# Nanobody variants against PTS lactose/cellobiose transporter subunit IIA

Target sequence: MSFQIITEAGTAKSDAMEALYAAKDGNYDLAKEKMKSANETIGKASHAHFEVIQKEAQGEQLEFKVLFLHAEDQLLTTQTLILLVEELIAVHKKIDSK

Starting nanobody, numbered sequentially along the chain: EVQLQASGGGLVQAGGSLRLSCAASGRTEYIKLTAWFRQAPGKEREFVTAITWSGIPMSYTDSVKGRFTISRDNAKNTVYLEMNSLKPEDTAVYYCATSRFIRPRLMLRPDFYDYWGQGTQVTVSS

Modelled complex:
């Protein structure tokens, strides 16, 4: 579970950065495709994380793992990155339209 | 401001089906997560399921797993809850709610959600 979340967060980060690079090159169609992929991948990571939360809420006792804390950190920091990249792409579009 | 309109409830016999809709209007660009909650008489609101704006469904509460399906129509800014094989235990007021963040740790909590629709009553007779 934790490795899946970490892997998916890393993939989403890579796609978001590729989207930003595409936007910097003026390729906004590619940027849009990469951001769509990033958002879908982070959604899958969120699903995996939520399954663990749901089990705990149902009374299942889960062993604490430092790796799970790391997976959560990667999930949240990646969402922040995606948000900022979305805004940076919007800024590049405004610059190009002038 | 986001406005949510939940609809599609009604009276149905056990084993029947209903489809609930949650239509969003206003500042819909702020919607990142939409969830369905339900509240049976005398009980607290209970998480049922959720879906991200990109269309990724979350896990369902165990009592509805395999019977309910959440989906999203981005063109209409509408989220659906398809309820099949309904049981009397599914009788409740169903609410949709939205959040501007995807926070799995907080998804089960009603106070995480920024905007709430009116409830729609679902009544399942035996």
């Amino acid at each position: 579970m934790s490795f899946q979340i970490i892997t998916e967060a890393g993939t989403a980060k890579s796609d978001a950065m590729e989207a930003l690079y595409a936007a910097k090159d003026g390729n906004y169609d590619l940027a849009k495709e990469k951001m769509k992929s990033a958002n879908e991948t982070i959604g899958k990571a969120s699903h995996a994380h939520f399954e663990v939360i749901q089990k705990e809420a149902q009374g299942e006792q889960l062993e604490f793992k430092v790796l799970f804390l790391h997976a959560e950190d990667q999930l949240l920091t990646t969402q922040t990155l995606i948000l900022l990249v979305e805004e940076l792409i919007a800024v590049h579009k405004k610059i190009d339209s002038k | 401001e986001v406005q949510l309109q939940a609809s599609g409830g009604g009276l149905v016999q056990a084993g029947g089906s209903l489809r609930l809709s949650c239509a969003a209007s206003g500042r819909t660009e702020y919607i990142k997560l939409t969830a369905w909650f339900r509240q049976a008489p005398g009980k607290e609101r209970e998480f049922v399921t959720a879906i991200t704006w990109s269309g990724i469904p979350m896990s369902y509460t165990d009592s509805v797993k395999g019977r309910f399906t959440i989906s999203r129509d981005n063109a209409k800014n509408t989220v659906y809850l398809e309820m099949n094989s309904l049981k009397p235990e599914d009788t409740a007021v169903y609410y949709c709610a939205t959040s501007r963040f995807i926070r799995p740790r907080l998804m089960l909590r009603p106070d995480f959600y920024d905007y709430w629709g009116q409830g729609t009553q679902v009544t399942v007779s035996s």

All structures and outcomes here are computed predictions, not laboratory measurements.

## Variant 1

What happens when the binder's CDR2 serine 54 is changed to aspartate?

Result: The substitution is predicted to impair binding severely. Ser54 rests against target Asn39 and hydrogen-bonds to its backbone, whereas the variant has no reliable placement on the target. A negative charge beside target Glu40 may be unwelcome. The starting design remains the running best.

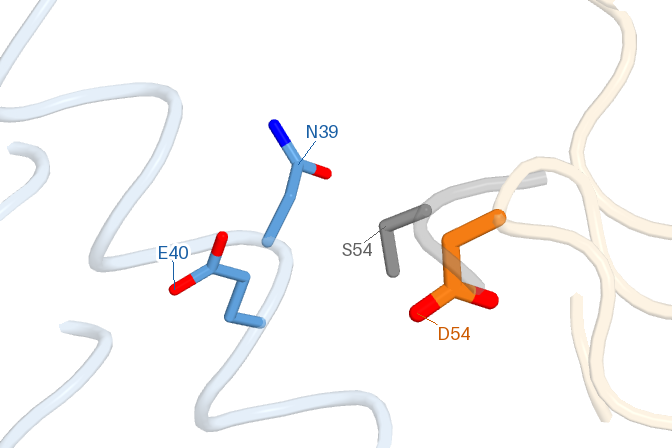
Serine 54 to aspartate near target Asn39 and Glu40, with the old side chain gray, the new one orange and target residues blue. The close-ups each come from a single predicted structure, whose polar contacts are dashed; the discussion ignores those that don't recur across predictions.

## Variant 2

How does the binder fare with CDR2 serine 59 changed to leucine?

Result: It is a far poorer predicted binder and is dropped. Ser59 touches target Phe50 and hydrogen-bonds to target Glu51. Leucine is bulkier and has no polar group to offer, which may explain why no dependable binding arrangement emerges.

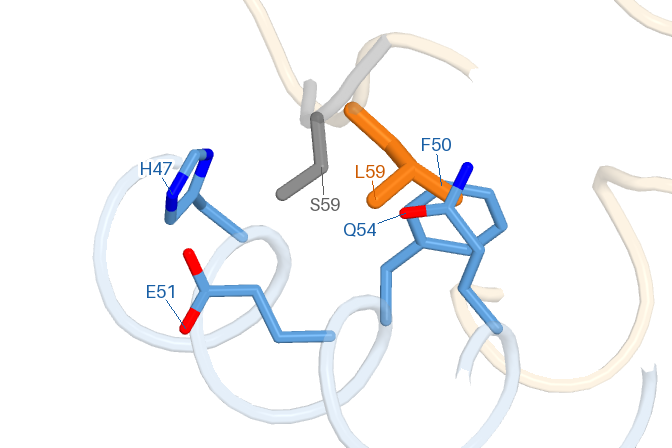
Serine 59 to leucine, overlaid on the earlier pose, with target His47, Phe50, Glu51 and Gln54.

## Variant 3

What follows from changing the binder's CDR2 isoleucine 56 to asparagine?

Result: This is predicted to diminish binding greatly, so isoleucine stays. Ile56 lies across target Glu40, Gly43 and Lys44; with asparagine, the binder's position is uncertain. Glycine leaves an open patch on a helix, and a branched hydrocarbon probably covers it better than a polar amide.

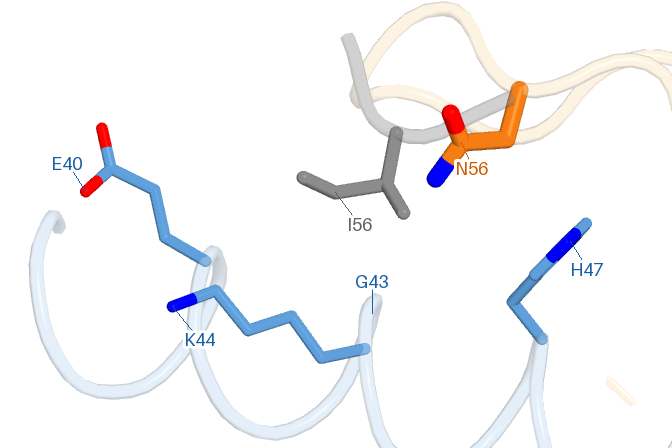
Isoleucine 56 to asparagine, with target Glu40, Gly43, Lys44 and His47.

## Variant 4

What is the effect of changing binder serine 59 to aspartate?

Result: The variant is a poorer predicted binder, though the setback is smaller than with leucine. Serine's contacts with target Phe50 and Glu51 give way to an unresolved pose. Aspartate is polar, but it cannot normally donate a hydrogen bond and may repel Glu51. The running best is unchanged.

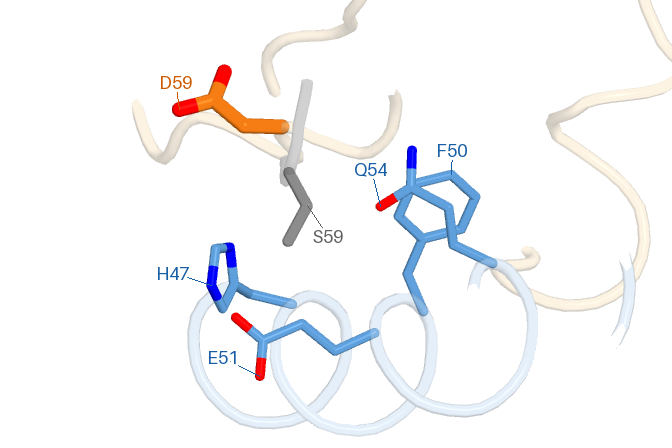
Serine 59 to aspartate, overlaid on the earlier pose, with target His47, Phe50, Glu51 and Gln54.

## Variant 5

And what of changing binder serine 59 to asparagine?

Result: Predicted binding is essentially unchanged, and serine is kept. Asn59 still touches target Phe50 and hydrogen-bonds to target His47 in place of Glu51, while binder Ile56 loses touch with target Glu40. Taken with leucine and aspartate, this suggests that the position suits a small, neutral, polar side chain, whose partner can vary.

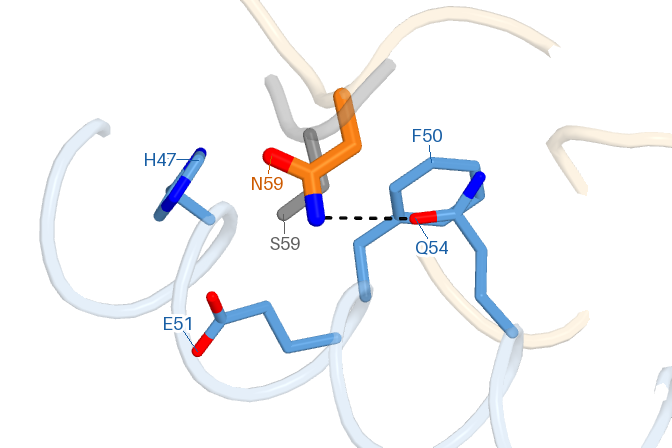
Serine 59 to asparagine, with target His47, Phe50, Glu51 and Gln54.

## Variant 6

What comes of changing the binder's CDR2 methionine 58 to glutamine?

Result: The substitution is predicted to improve binding, and this variant becomes the running best. Met58 sits against target Ser46, His47 and Phe50. Glutamine gives up Phe50 but stays against the other two, adding hydrogen bonds to Ser46 and to the backbone of target Gly43 and His47. Binder Ser59 also gains a hydrogen bond to target Gln54. An amide of similar reach seems to satisfy polar groups that methionine only covers.

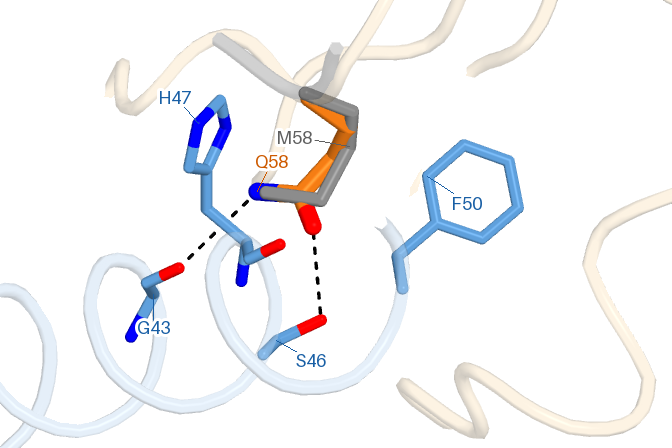
Methionine 58 to glutamine, with target Gly43, Ser46, His47 and Phe50.

## Variant 7

How does the binder respond to changing lysine 32 to histidine in CDR1, serine 54 to lysine in CDR2 and proline 104 to threonine in CDR3?

Result: The combination is predicted to impair binding heavily and is discarded. In the running best, Lys32 forms a salt bridge with target Glu86, Ser54 meets target Asn39 and Glu40, and Pro104 nestles among target Ser46, His49, Phe50 and Leu75. The variant finds no convincing fit. Losing the positive charge or the rigid proline ring could matter, but no single substitution can be blamed.

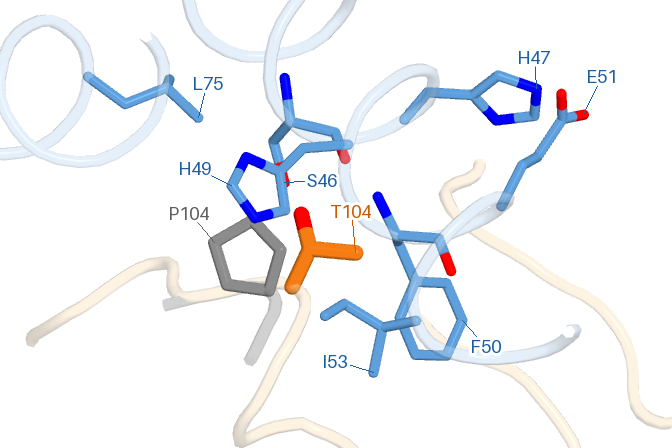
Proline 104 to threonine, overlaid on the earlier pose, with target Ser46, His47, His49, Phe50, Glu51, Ile53 and Leu75.

## Variant 8

With glutamine now at binder position 58, what does changing isoleucine 56 to asparagine do?

Result: It is again predicted to diminish binding, though less steeply, and is not kept. Asn56 holds on to target Gly43 but loses isoleucine's contacts with target Glu40 and Lys44. Binder Arg105 also parts from target Ile53. The shrunken footprint supports the idea that this site needs nonpolar bulk.

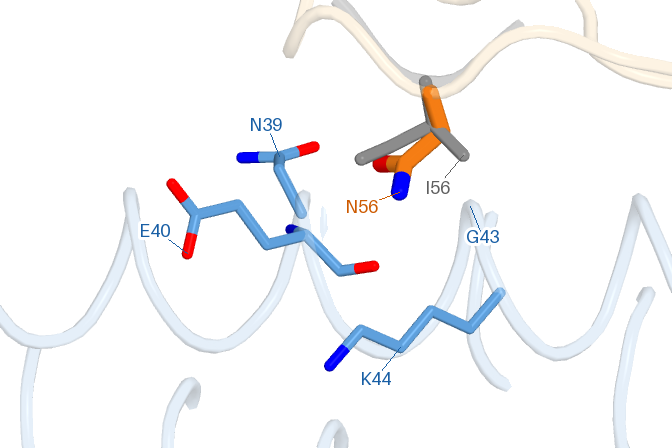
Isoleucine 56 to asparagine, with target Asn39, Glu40, Gly43 and Lys44.

## Variant 9

What happens on changing binder serine 54 to tyrosine?

Result: This is a better predicted binder and takes over as the running best. Serine touches target Asn39 and Glu40 and hydrogen-bonds to the Asn39 backbone. Tyrosine forgoes that bond and lies against Asn39 and target Lys36, a turn further along the helix. Its broad ring probably repays the loss by covering more surface, without aspartate's negative charge.

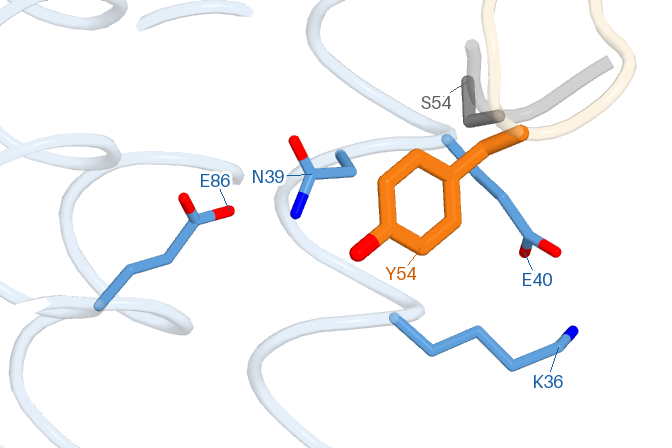
Serine 54 to tyrosine, with target Lys36, Asn39, Glu40 and Glu86.

## Variant 10

What is the outcome of changing tyrosine 54 to threonine, isoleucine 56 to phenylalanine and serine 59 to methionine, all in the binder's CDR2?

Result: Together they are predicted to diminish binding sharply, and none is retained. Thr54 touches target Asn39 and Glu40 but misses Lys36. Phe56 exchanges target Glu40 for His47, and Met59 keeps target Phe50 but loses the hydrogen bond to target Gln54.

Elsewhere, binder Trp53 and Arg103 pick up target Asn39 and Leu76, respectively. However, binder Phe47 and Leu108 leave Phe50, and the backbone of binder Tyr60 lets go of Gln54. The larger side chains may shift the binder, though their separate effects are unknown.

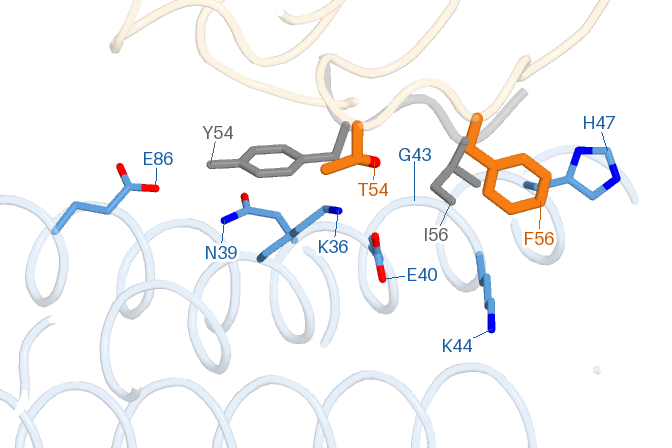
Isoleucine 56 to phenylalanine and tyrosine 54 to threonine, with target Lys36, Asn39, Glu40, Gly43, Lys44, His47 and Glu86.

## Variant 11

What results from changing binder tyrosine 54 to serine, along with phenylalanine 101 to proline and leucine 108 to tyrosine in CDR3?

Result: The variant is a much poorer predicted binder and is set aside. Beforehand, Tyr54 covers target Lys36 and Asn39, Phe101 grazes target Gln79 and Leu83, and Leu108 leans on target Phe50. Afterward, no trustworthy arrangement is found. Serine undoes an earlier gain, while proline could distort the loop and tyrosine could crowd Phe50.

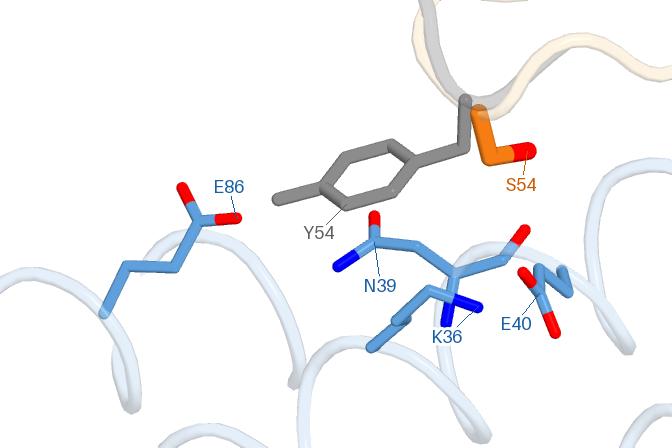
Tyrosine 54 to serine, overlaid on the earlier pose, with target Lys36, Asn39, Glu40 and Glu86.

## Variant 12

How does the binder do after changing glutamine 58 to aspartate, serine 59 to arginine and CDR3 isoleucine 102 to threonine?

Result: These substitutions are predicted to impair binding badly, leaving the running best in place. Gln58 bonds to target Gly43, Ser46 and His47, Ser59 to target Gln54, and the Ile102 backbone to target Gln79; the variant's pose is too uncertain for comparison. Aspartate lacks glutamine's reach and donor group, and arginine is far larger than serine, so several causes are plausible.

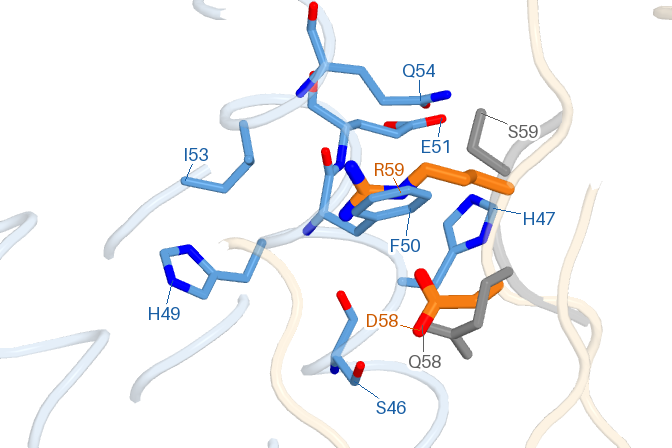
Glutamine 58 to aspartate and serine 59 to arginine, overlaid on the earlier pose, with target Ser46, His47, His49, Phe50, Glu51, Ile53 and Gln54.

## Variant 13

What follows from changing the binder's CDR2 tryptophan 53 to asparagine, with isoleucine 102 to leucine and methionine 107 to tyrosine in CDR3?

Result: The set is predicted to boost binding, and all three substitutions enter the running best. Position 53 has no persistent target contact just before or after the change. Leu102 rests against target Gln79, replacing isoleucine's backbone hydrogen bond. Tyr107 preserves methionine's contact with target Phe50 and adds a hydrogen bond to target Ser46. A ring tipped with a hydroxyl suits these neighbors chemically, but the gain belongs to the set as a whole.

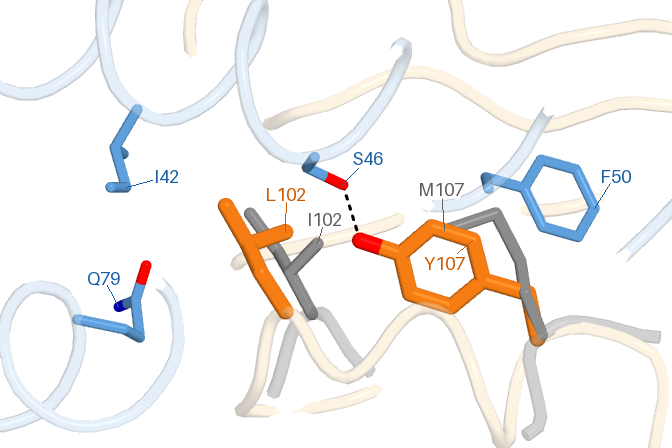
Isoleucine 102 to leucine and methionine 107 to tyrosine, with target Ile42, Ser46, Phe50 and Gln79.

## Variant 14

What is the effect of changing the binder's CDR2 proline 57 to glycine, plus leucine 102 to isoleucine and arginine 103 to tyrosine in CDR3?

Result: A far poorer predicted binder emerges, and it is passed over. Leu102 sits on target Gln79, while Pro57 and Arg103 only brush target His47 and Leu76, respectively. These modest contacts do not explain why the variant lacks a credible pose. Altered loop shape, such as added flexibility from glycine, is one possibility.

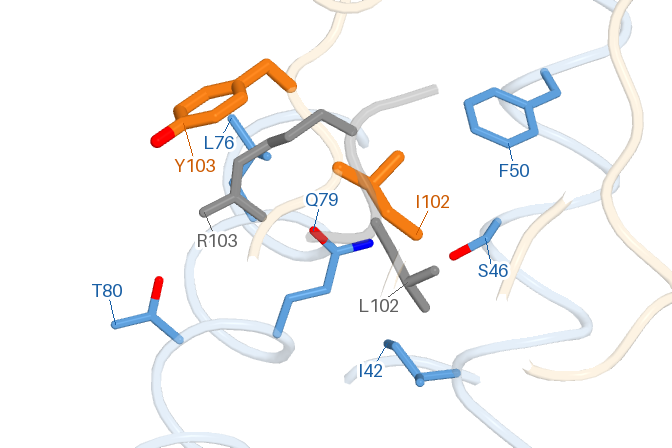
Leucine 102 to isoleucine and arginine 103 to tyrosine, with target Ile42, Ser46, Phe50, Leu76, Gln79 and Thr80.

## Variant 15

What happens when binder phenylalanine 101 is changed to tyrosine?

Result: Predicted binding stays about level, so phenylalanine remains. Phe101 lies against target Leu83, whereas Tyr101 only skims target Gln79. The Leu83 contact appears to contribute little, and either ring is tolerated.

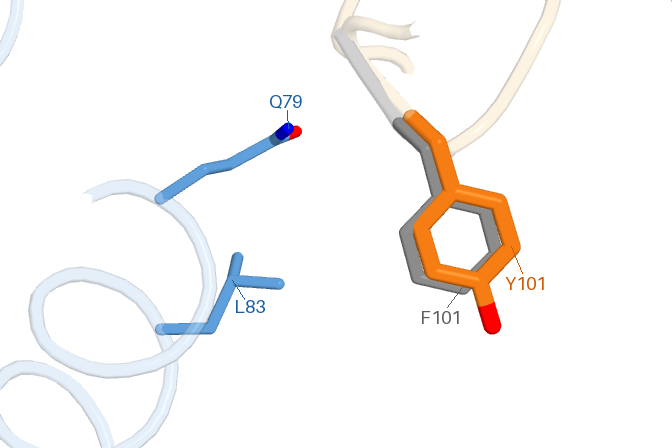
Phenylalanine 101 to tyrosine, with target Gln79 and Leu83.

## Variant 16

How does changing binder glutamine 58 to isoleucine turn out?

Result: It is predicted to diminish binding drastically, and glutamine is retained. Isoleucine cannot reproduce the amide's hydrogen bonds to target Ser46 and the backbone of target Gly43 and His47, and no reliable complex is obtained. Its branched shape may also fit poorly.

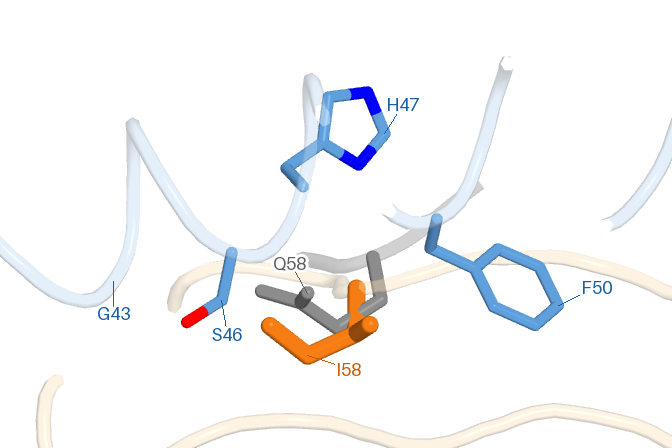
Glutamine 58 to isoleucine, with target Gly43, Ser46, His47 and Phe50.

## Variant 17

What comes of changing tyrosine 54 to aspartate, glutamine 58 to methionine and tyrosine 107 to methionine in the binder?

Result: This combination is predicted to impair binding greatly and is not carried forward. Asp54 keeps target Asn39 but loses Lys36 and Glu40. Met58 touches target His47 and Phe50 without glutamine's hydrogen bonds, and Met107 stays on Phe50 with no bond to target Ser46.

Binder Leu102 gains contact with Ser46, but binder Ile56, Ser59 and Arg105 lose target Glu40, Gln54 and Ile53, respectively. The interface seems to loosen broadly, and this variant cannot apportion the loss.

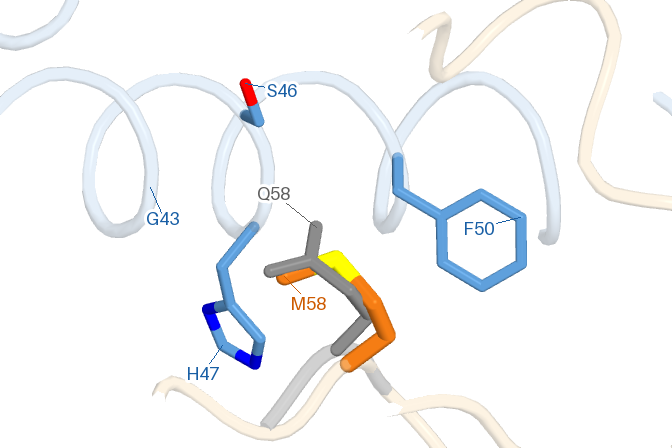
Glutamine 58 to methionine, with target Gly43, Ser46, His47 and Phe50.

## Variant 18

What does changing binder glutamine 58 to methionine do on its own?

Result: The variant is a much poorer predicted binder, and the running best stands. Without the amide's bonds to target Gly43, Ser46 and His47, the binder has no well-defined placement. This substitution alone is thus enough for a large loss. Methionine has comparable length and flexibility, which points to hydrogen bonding as glutamine's advantage.

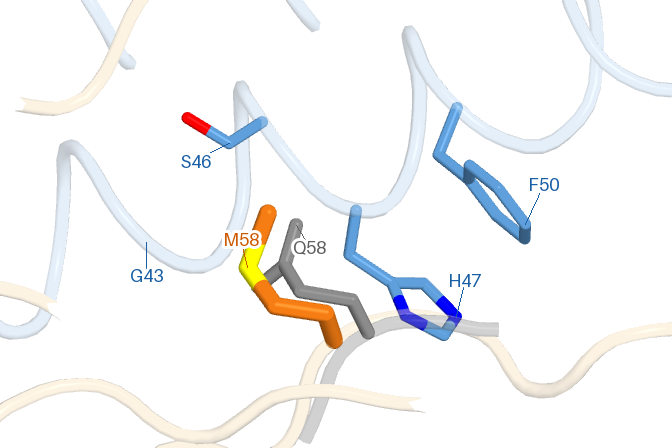
Glutamine 58 to methionine as a single substitution, with target Gly43, Ser46, His47 and Phe50.

## The overall best design

Variant 13 is the best overall, a far better predicted binder than the starting design, with a confidently modelled interface. It carries tryptophan 53 to asparagine, serine 54 to tyrosine, methionine 58 to glutamine, isoleucine 102 to leucine and methionine 107 to tyrosine.

Final sequence: EVQLQASGGGLVQAGGSLRLSCAASGRTEYIKLTAWFRQAPGKEREFVTAITNYGIPQSYTDSVKGRFTISRDNAKNTVYLEMNSLKPEDTAVYYCATSRFLRPRLYLRPDFYDYWGQGTQVTVSS

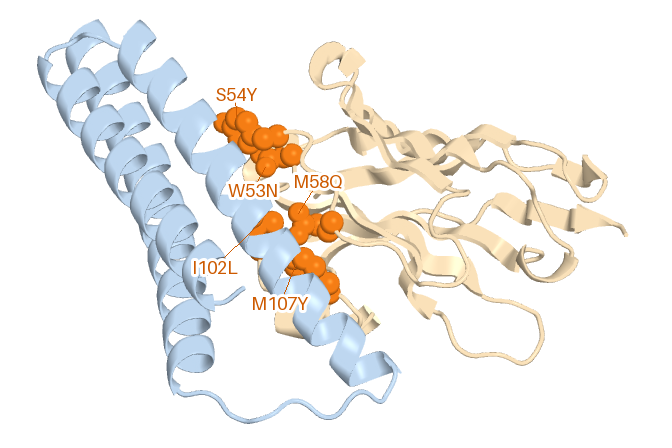
The whole final complex, with the target pale blue, the binder pale orange and side chains that differ from the start as orange spheres.

## What this target wants from a binder

The predictions favor a CDR2 that follows the target helix from Lys36 to Gln54. The clearest preference is for glutamine at binder position 58, bonding to target Ser46 and the nearby backbone. Binder position 54 does best with tyrosine over target Lys36, Asn39 and Glu40. Position 56 prefers nonpolar isoleucine across target Gly43 and its neighbors, and position 59 a small, neutral, polar residue such as serine or asparagine.

Target Phe50 is a hub, surrounded by binder Phe47, Ser59, Pro104, Tyr107 and Leu108. The best model also pairs binder Lys32 and Arg105 with target Glu86 and Glu72, sets binder Leu102 against target Gln79, and bonds binder Tyr60 and Asp62 to target Gln54 and Gln58. Apart from Ser59, none of these binder residues is varied alone, so their individual importance is less certain. Binder position 101 accepts phenylalanine or tyrosine.

On the binder, the predictions argue against aspartate at 54 or 59, asparagine at 56, leucine at 59, and nonpolar replacements for glutamine at 58.